Minibinder designs against a bacterial 4Fe-4S ferredoxin-type domain-containing protein

Target sequence: MEERKFTEWFGIARDEIDWSPSVEEGKCIGCGVCATACGRGVYRFDYENKVPRVAFPSRCMVACTTCMSLCPSEAIRFTEGEETVREKAQKILKQFNVLAKAKKQLQNKKEELSAG

Starting binder: SLEDVLIEKFVYDNGNASIAILTPDGELVNFNVWRDLDGKPSAHQSGNGPHSSEEALKELIEIVKSSKSREELEKRLEKFAKKYAKKILKKLQ

Predicted structure:
């Protein structure tokens, strides 16, 4: 199923990763380019109000900014405040490296650390 | 080494495609291909890894444009991803 395809990112549960677009509706001009360019179906489009809705945020490809780069009115963000998209992506990747190493060490010590 | 690079490649039902390349050093490169408002294949790179040349994006667009089946497209995109991963690894020496 399509939903199961997007539940993991390189073996990490995707819903544990905070990466998805947000749309500032006051800046949006209603063109729909973001929804048509996104192949993962992150957006649904509200044709009555002519605005995209982020319907499936966890389908978004981690560190992807294609919709933001296409937006003619600069209405799409991935970060808050002063944080850059590069900084946010680097934090996610650093956490990924820690998790991968921790899982390996935990498995290596399974006999020592098992509660059962 | 190239064996430690992780690649996720996806061809979507609407004909768009994406590639994600994650190196063991934590560099992530995403490519997206879609059809623009004129129906023309377009490409974009994102992620925190090194920027590609315009030639890399043009190659990706040509693969999408000239492939005659989904199977051919997926095979050529995988080859592209591995080739580009080698370029990333050489830059990070």
């Amino acid at each position: 199923m399509e939903e199961r395809k997007f539940t993991e990112w390189f073996g990490i549960a995707r819903d544990e990763i905070d990466w998805s677009p947000s749309v500032e509706e006051g800046k949006c001009i209603g063109c729909g380019v973001c929804a048509t360019a996104c192949g993962r179906g992150v957006y649904r489009f509200d044709y009555e109000n002519k605005v995209p809705r982020v319907a499936f945020p966890s389908r978004c490809m981690v560190a992807c900014t294609t919709c933001m780069s296409l937006c003619p009115s600069e209405a799409i963000r991935f970060t808050e405040g002063e944080e850059t998209v590069r900084e946010k992506a680097q934090k996610i990747l650093k956490q990924f490296n820690v998790l991968a190493k921790a899982k390996k060490q935990l498995q290596n010590k399974k006999e020592e650390l098992s509660a059962g | 080494s190239l064996e430690d690079v992780l690649i996720e490649k996806f061809v979507y039902d609407n004909g768009n495609a994406s590639i994600a390349i994650l190196t063991p050093d934590g560099e992530l490169v995403n490519f997206n291909v879609w059809r623009d408002l004129d129906g023309k294949p377009s490409a974009h790179q994102s992620g925190n890894g090194p920027h590609s040349s315009e030639e890399a994006l043009k190659e990706l667009i040509e693969i999408v444009k000239s492939s005659k089946s989904r199977e051919e497209l997926e095979k050529r995109l995988e080859k592209f991803a591995k080739k580009y991963a080698k370029k990333i690894l050489k830059k990070l020496q």

All structures and binding outcomes here are computed predictions, and none has been measured.

1. L22P/N30L lowers predicted affinity relative to the starting binder. Proline keeps position 22 against target F10 and F96, while leucine at 30 trades hydrogen bonds to the backbone of target V62 and A63 for contact with C64. Either those lost bonds or proline's poor fit in a strand could be responsible.

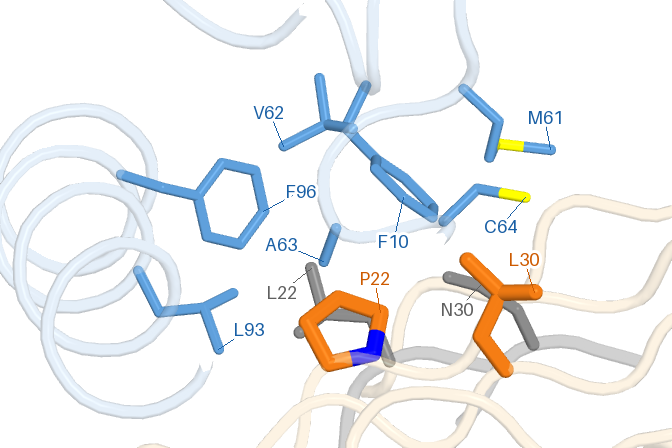
N30L and L22P near target F10, M61, V62, A63 and F96, with old side chains gray, new ones orange and target residues blue. Only one of the repeated predictions is pictured each time, with dashes for its possible hydrogen bonds; the description keeps to bonds found in a majority of the models.

2. G26L is predicted to bind more tightly and becomes the running best. Glycine in the binder's third strand only grazes target L93, whereas leucine rests against both L93 and N97. The added nonpolar contact with this target helix probably explains the gain.

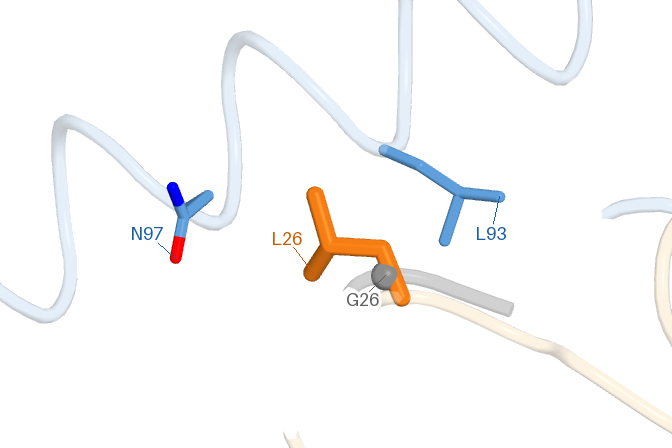
G26L beside target L93 and N97.

3. With L6A/F10L/S18T/N30P, predicted binding is reduced. Positions 6 and 10 keep their target partners, and threonine at 18 adds a hydrogen bond to target R40. Proline at 30, however, loses the bond to the backbone of target V62, and nearby binder N32 loses its bond to target T66. A disturbed third strand is a plausible cause, though no swap is isolated.

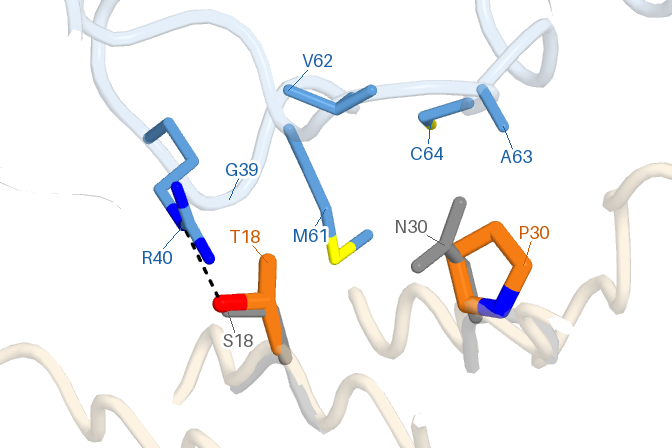
N30P and S18T with target G39, R40 and M61 through C64.

4. L22F/F31R/N32T/H44R is a much poorer predicted binder, and no reliable complex emerges. In the running best, L22 sits against the aromatic target residues W9, F10 and F96, while binder N32 and H44 hydrogen-bond to target T66. The new side chains may crowd the first site or miss the bonds at the second.

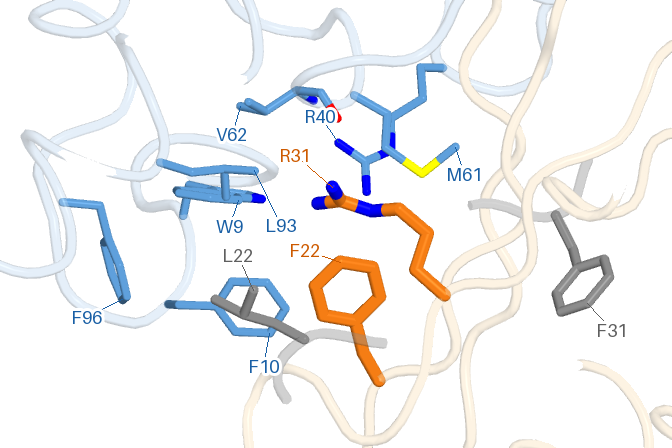
L22F and F31R laid onto the earlier design's pose, near target W9, F10, M61 and F96.

5. S18A sharply lowers predicted affinity and leaves the binder's placement uncertain. The serine, in the second strand, lies against target M61, a contact that hardly explains so large a loss. Since alanine lacks only the hydroxyl, that small polar group appears to matter here.

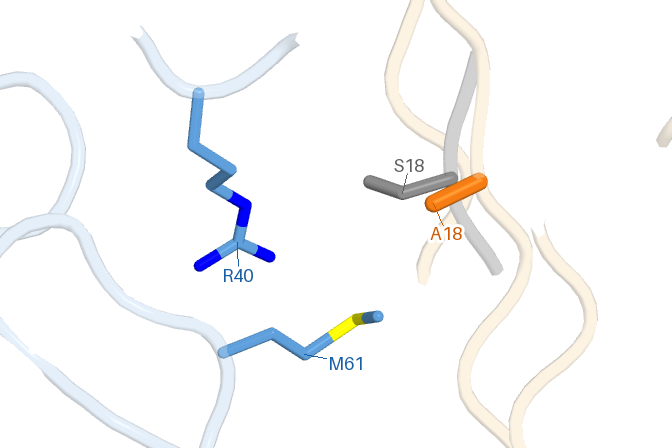
S18A superimposed on the earlier pose, with target R40 and M61.

6. A20E leaves predicted binding about the same and is not kept. Alanine in the second strand touches target F10; glutamate instead hydrogen-bonds to target W9, forms a salt bridge with R40 and lies against M61. The cost of partly burying a charge, or the loss of binder E8's bond to the target backbone, may offset these gains.

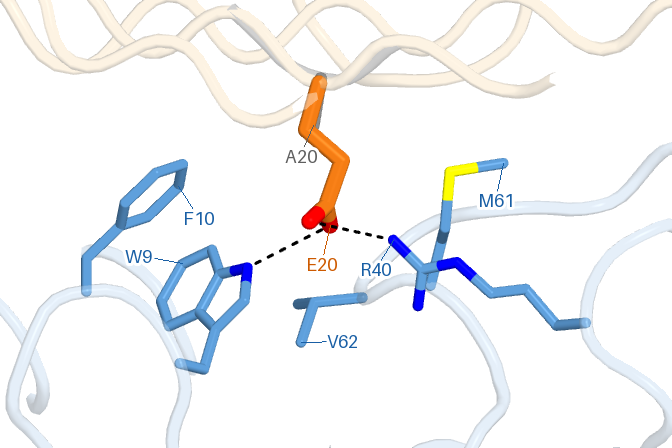
A20E among target W9, F10, R40, M61 and V62.

7. V5A/A20E/P50E/I88L has higher predicted affinity, and all four swaps join G26L in the running best. E20 repeats its contacts with target W9, R40 and M61, while positions 5 and 88 have no lasting contact before or after. Loop position 50, previously unengaged, now forms a salt bridge with target R86. Since A20E alone changes little, this new charge pair is a likely contributor, although it is not tested separately.

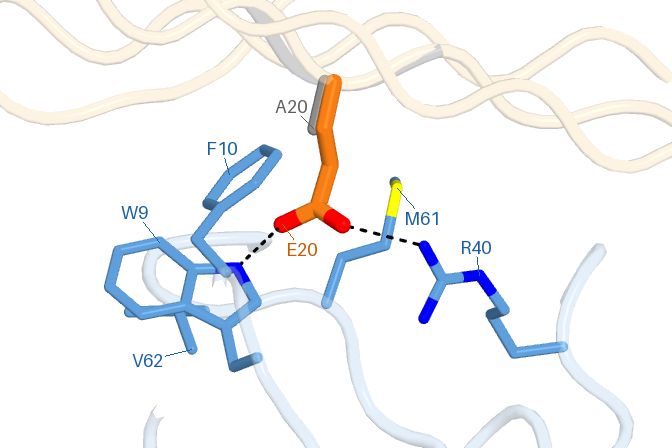
A20E in this design, with target W9, R40 and M61 nearby.

8. E8W/Y12N/E20K/L26H is predicted to bind far more weakly. There is no dependable structure to inspect, but lysine at 20 would put a positive charge where glutamate pairs with target R40. Histidine also replaces the helpful leucine at 26, and asparagine removes the ring lying on target G39 and R40. Any of these could contribute.

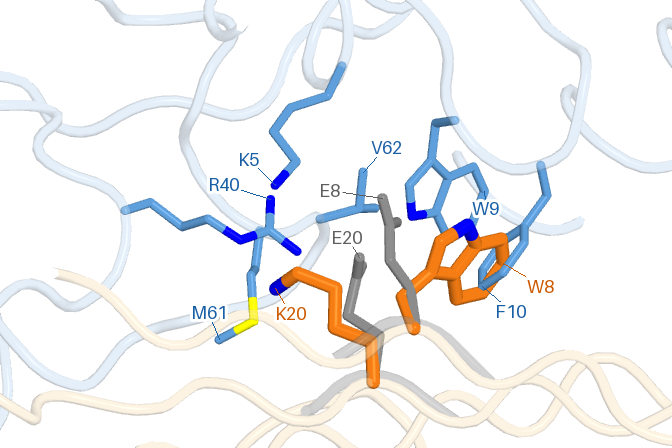
E20K and E8W placed on the earlier pose, near target K5, W9, F10 and R40.

9. R35K makes essentially no difference to predicted affinity, so the running best stands. Neither side chain at this third-strand position steadily touches the target, and the charge is preserved. Contacts come and go elsewhere with no evident net effect.

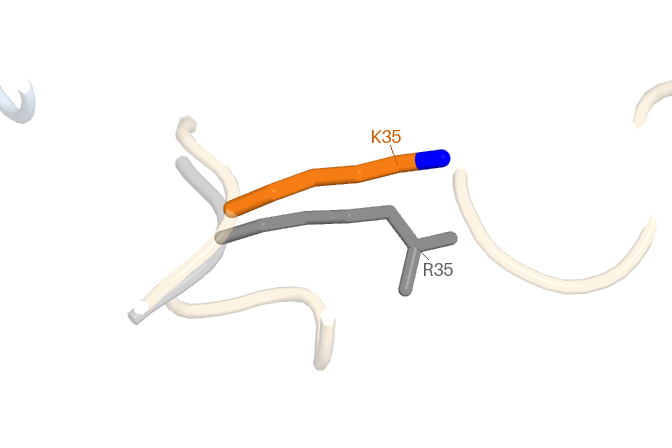
R35K, with no target residue close enough to draw.

10. E8V/S46W/G47I/E50Y is expected to hurt greatly, and the bound arrangement becomes uncertain. In the running best, S46 and G47 in the fourth strand hydrogen-bond to the backbone of target T65 and A63, respectively. Bulky side chains may prevent that close approach, and tyrosine at 50 cannot keep the salt bridge to target R86.

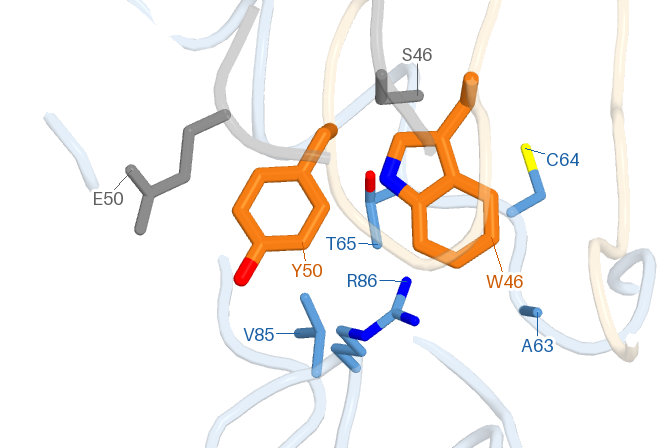
S46W and E50Y with target A63, C64, T65, V85 and R86.

11. After L6Q/I7T/F10I/L37V, predicted binding is roughly unchanged, and the swaps are not carried forward. Positions 6, 10 and 37 lose their steady contacts, but binder T7 now meets target F10, and binder V11 meets target F6 and R40. The first strand seems able to compensate through neighboring residues.

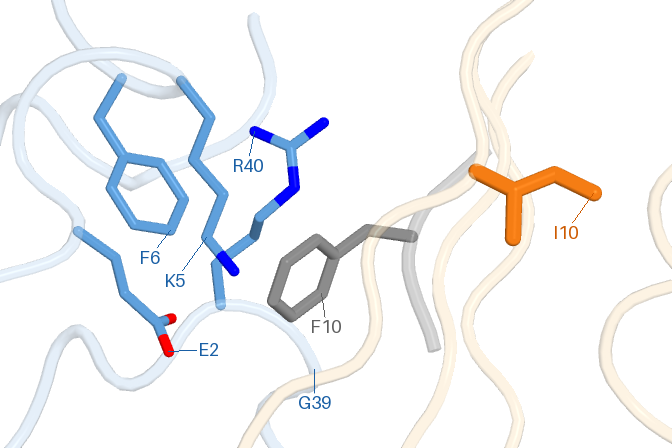
F10I near target K5, F6, G39 and R40.

12. V11I/S18G/S46R/H51E gives much lower predicted affinity, with no trustworthy placement. V11 and H51 have no steady target contacts to lose. Likelier causes are the removal of the S18 hydroxyl, which bonds to target R40 in the running best, and a long arginine where S46 fits against target C64 and T65.

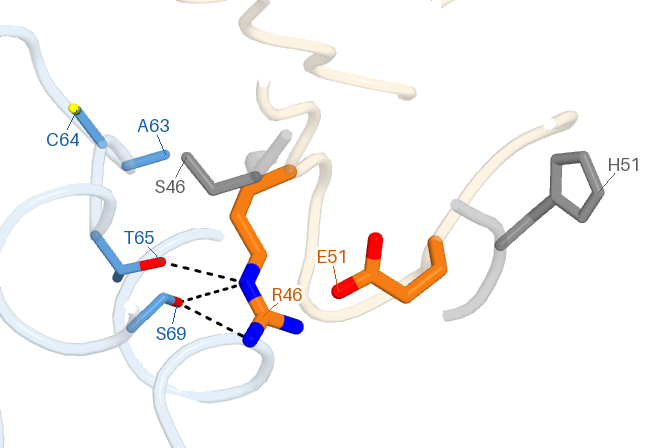
S46R and H51E with target A63, C64, T65 and S69.

13. L6F/F10Y/E20Y/S46T is a far poorer predicted binder, whose new contacts cannot be read with confidence. Every swap enlarges a residue that already touches the target, so crowding is possible. Tyrosine at 20 also gives up the charge pairing with target R40, and branching at 46 may disturb the bond to the backbone of target T65.

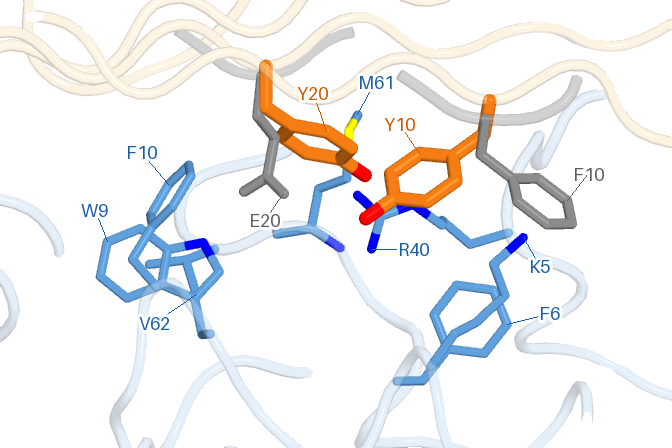
E20Y and F10Y overlaid on the earlier pose, with target F6, W9, R40 and M61.

14. Y12F/E20R/L22M/E50V reduces predicted binding. Phenylalanine at 12 still lies on target R40, and methionine at 22 still meets target F10 and F96. The charge changes look more costly: arginine at 20 faces the like charge of target R40, and valine at 50 loses the salt bridge to target R86.

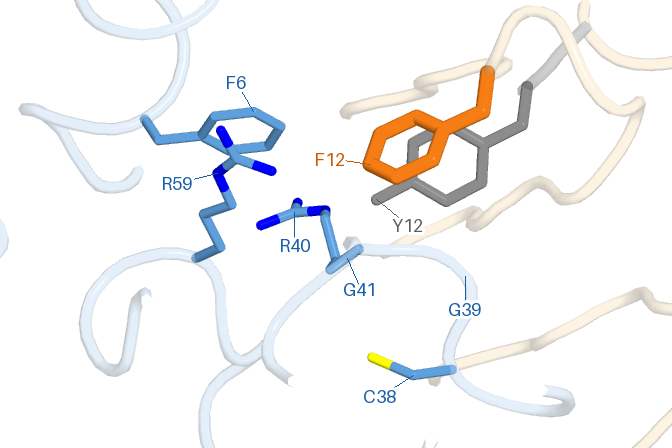
Y12F beside target F6 and C38 through G41.

15. For L2F/Y12S/N16I/E20I, predicted affinity is much lower and the complex is poorly defined. Isoleucine side chains cannot reproduce N16's hydrogen bond to the backbone of target T36, or E20's polar links to target W9 and R40. Serine also offers less packing surface at 12. These effects cannot be separated.

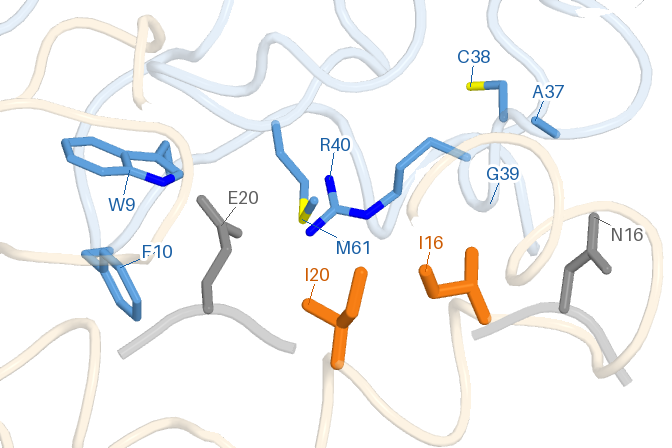
E20I and N16I set on the earlier pose, near target W9, M61 and A37 through R40.

16. F10V/S18P/E20Q/E50W is predicted to bind much more weakly. Valine at 10 loses touch with target K5 and F6. Proline at 18 drops the hydrogen bond to target R40, and glutamine at 20 keeps the bond to target W9 but not the R40 salt bridge. Tryptophan at 50 touches target R86 without pairing with its charge. Packing seems a poor substitute for these polar links, and proline may also strain the strand.

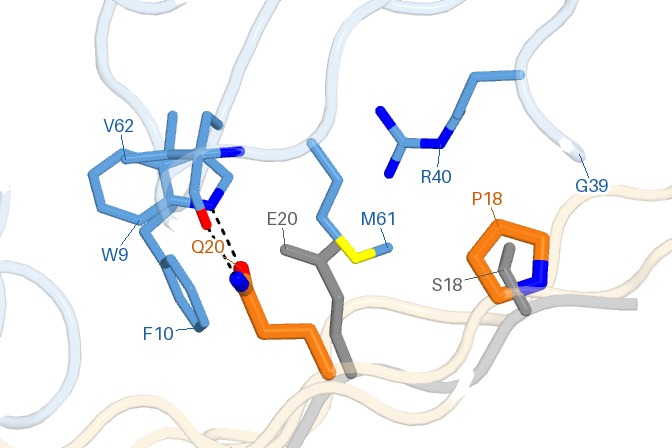
E20Q and S18P with target W9, G39, R40, M61 and V62.

17. L2F/Y12R improves predicted binding and becomes the running best. Arginine keeps tyrosine's contact with target G39 and R40, extends it to G41, and adds a salt bridge to target E3 and a hydrogen bond to the C38 backbone. These plausibly outweigh its closeness to positively charged target R44. Binder F2 only brushes target F96, so Y12R is the likelier contributor, though it is not isolated.

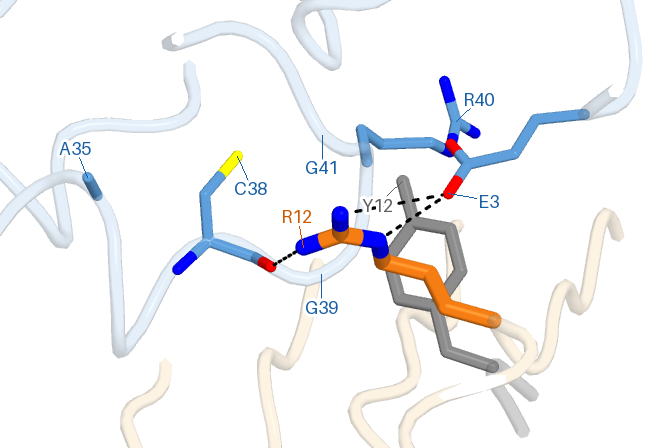
Y12R among target E3, A35 and C38 through G41.

18. A17K/I19M/E20M/W34M is expected to hurt badly and yields no credible bound structure. Positions 17 and 19 only skim the target in the running best. More may be lost at 20, where methionine cannot make glutamate's polar bonds, and at 34, where tryptophan's broad ring covers target A37, T66 and L70.

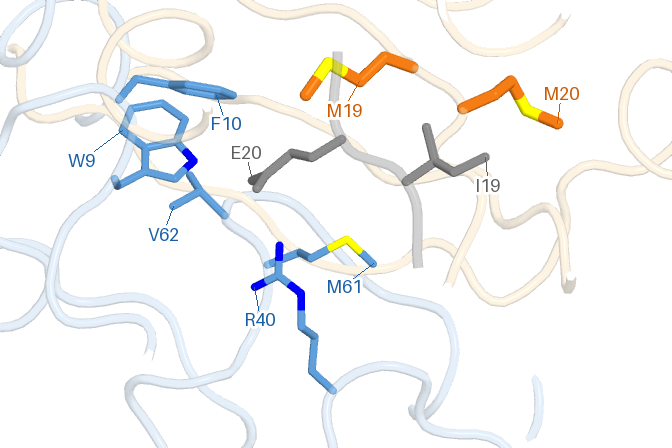
E20M and I19M mapped onto the earlier pose, with target W9, R40, M61 and V62.

19. With S18A/N30E/H44E/S46G, predicted binding is greatly reduced and the binder has no reliable position. The replaced residues hydrogen-bond to target R40, V62, T66 and T65, respectively. S18A is very damaging alone in design 5 and might suffice here, so little can be concluded about the other swaps.

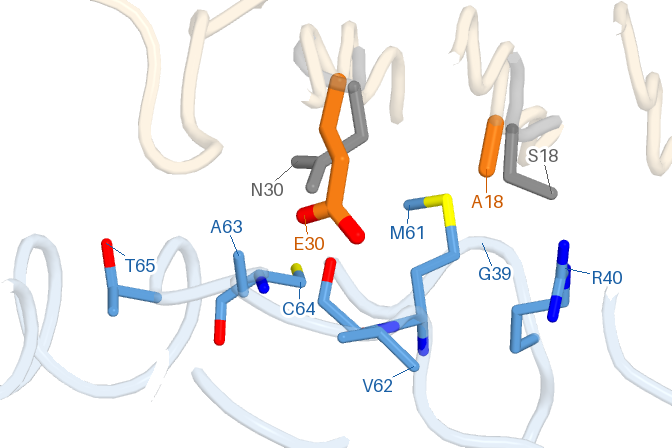
N30E and S18A laid over the earlier pose, near target R40 and M61 through T65.

The best overall is design 17, a far better predicted binder than the start, with a confidently modelled interface. It carries L2F/V5A/Y12R/A20E/G26L/P50E/I88L.

Final binder: SFEDALIEKFVRDNGNASIEILTPDLELVNFNVWRDLDGKPSAHQSGNGEHSSEEALKELIEIVKSSKSREELEKRLEKFAKKYAKKLLKKLQ

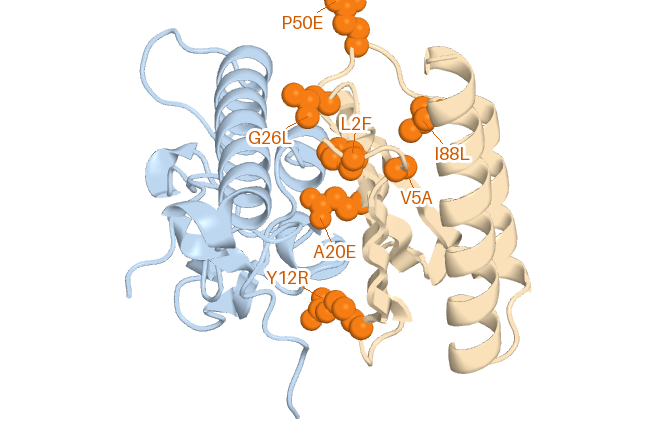
The final complex, with the target pale blue, the binder pale orange and side chains that differ from the start as orange spheres.

The predictions favor a binder sheet with compact polar residues along target M61 through T66. Binder N30, S46 and G47 bond to the target backbone there, while N32 and H44 bond to T66. Serine at 18, beside target R40 and M61, has the clearest case for being retained. Around this center, the favored design places nonpolar side chains: L22 and L28 against the patch formed by target W9, F10, L93 and F96, and W34 over target A37 and L70. Leucine at 26, on the helix bearing target N97, is the only swap predicted to help when tried alone.

The predictions also favor complementary charges, with binder R12 facing target E3, E50 facing target R86, and E20 facing target R40. All three enter through combined swaps, and E20 alone is neutral, although every design that replaces it fares worse. Positions 6, 10, 35 and 37 appear to tolerate some change. Removing the hydroxyl at 18 is disfavored. On the weaker evidence of combined swaps, so are prolines in the contacting strands, bulk at 46 and 47, positive charge at 20, and swaps that give up hydrogen bonds to the backbone of target V62 through T65.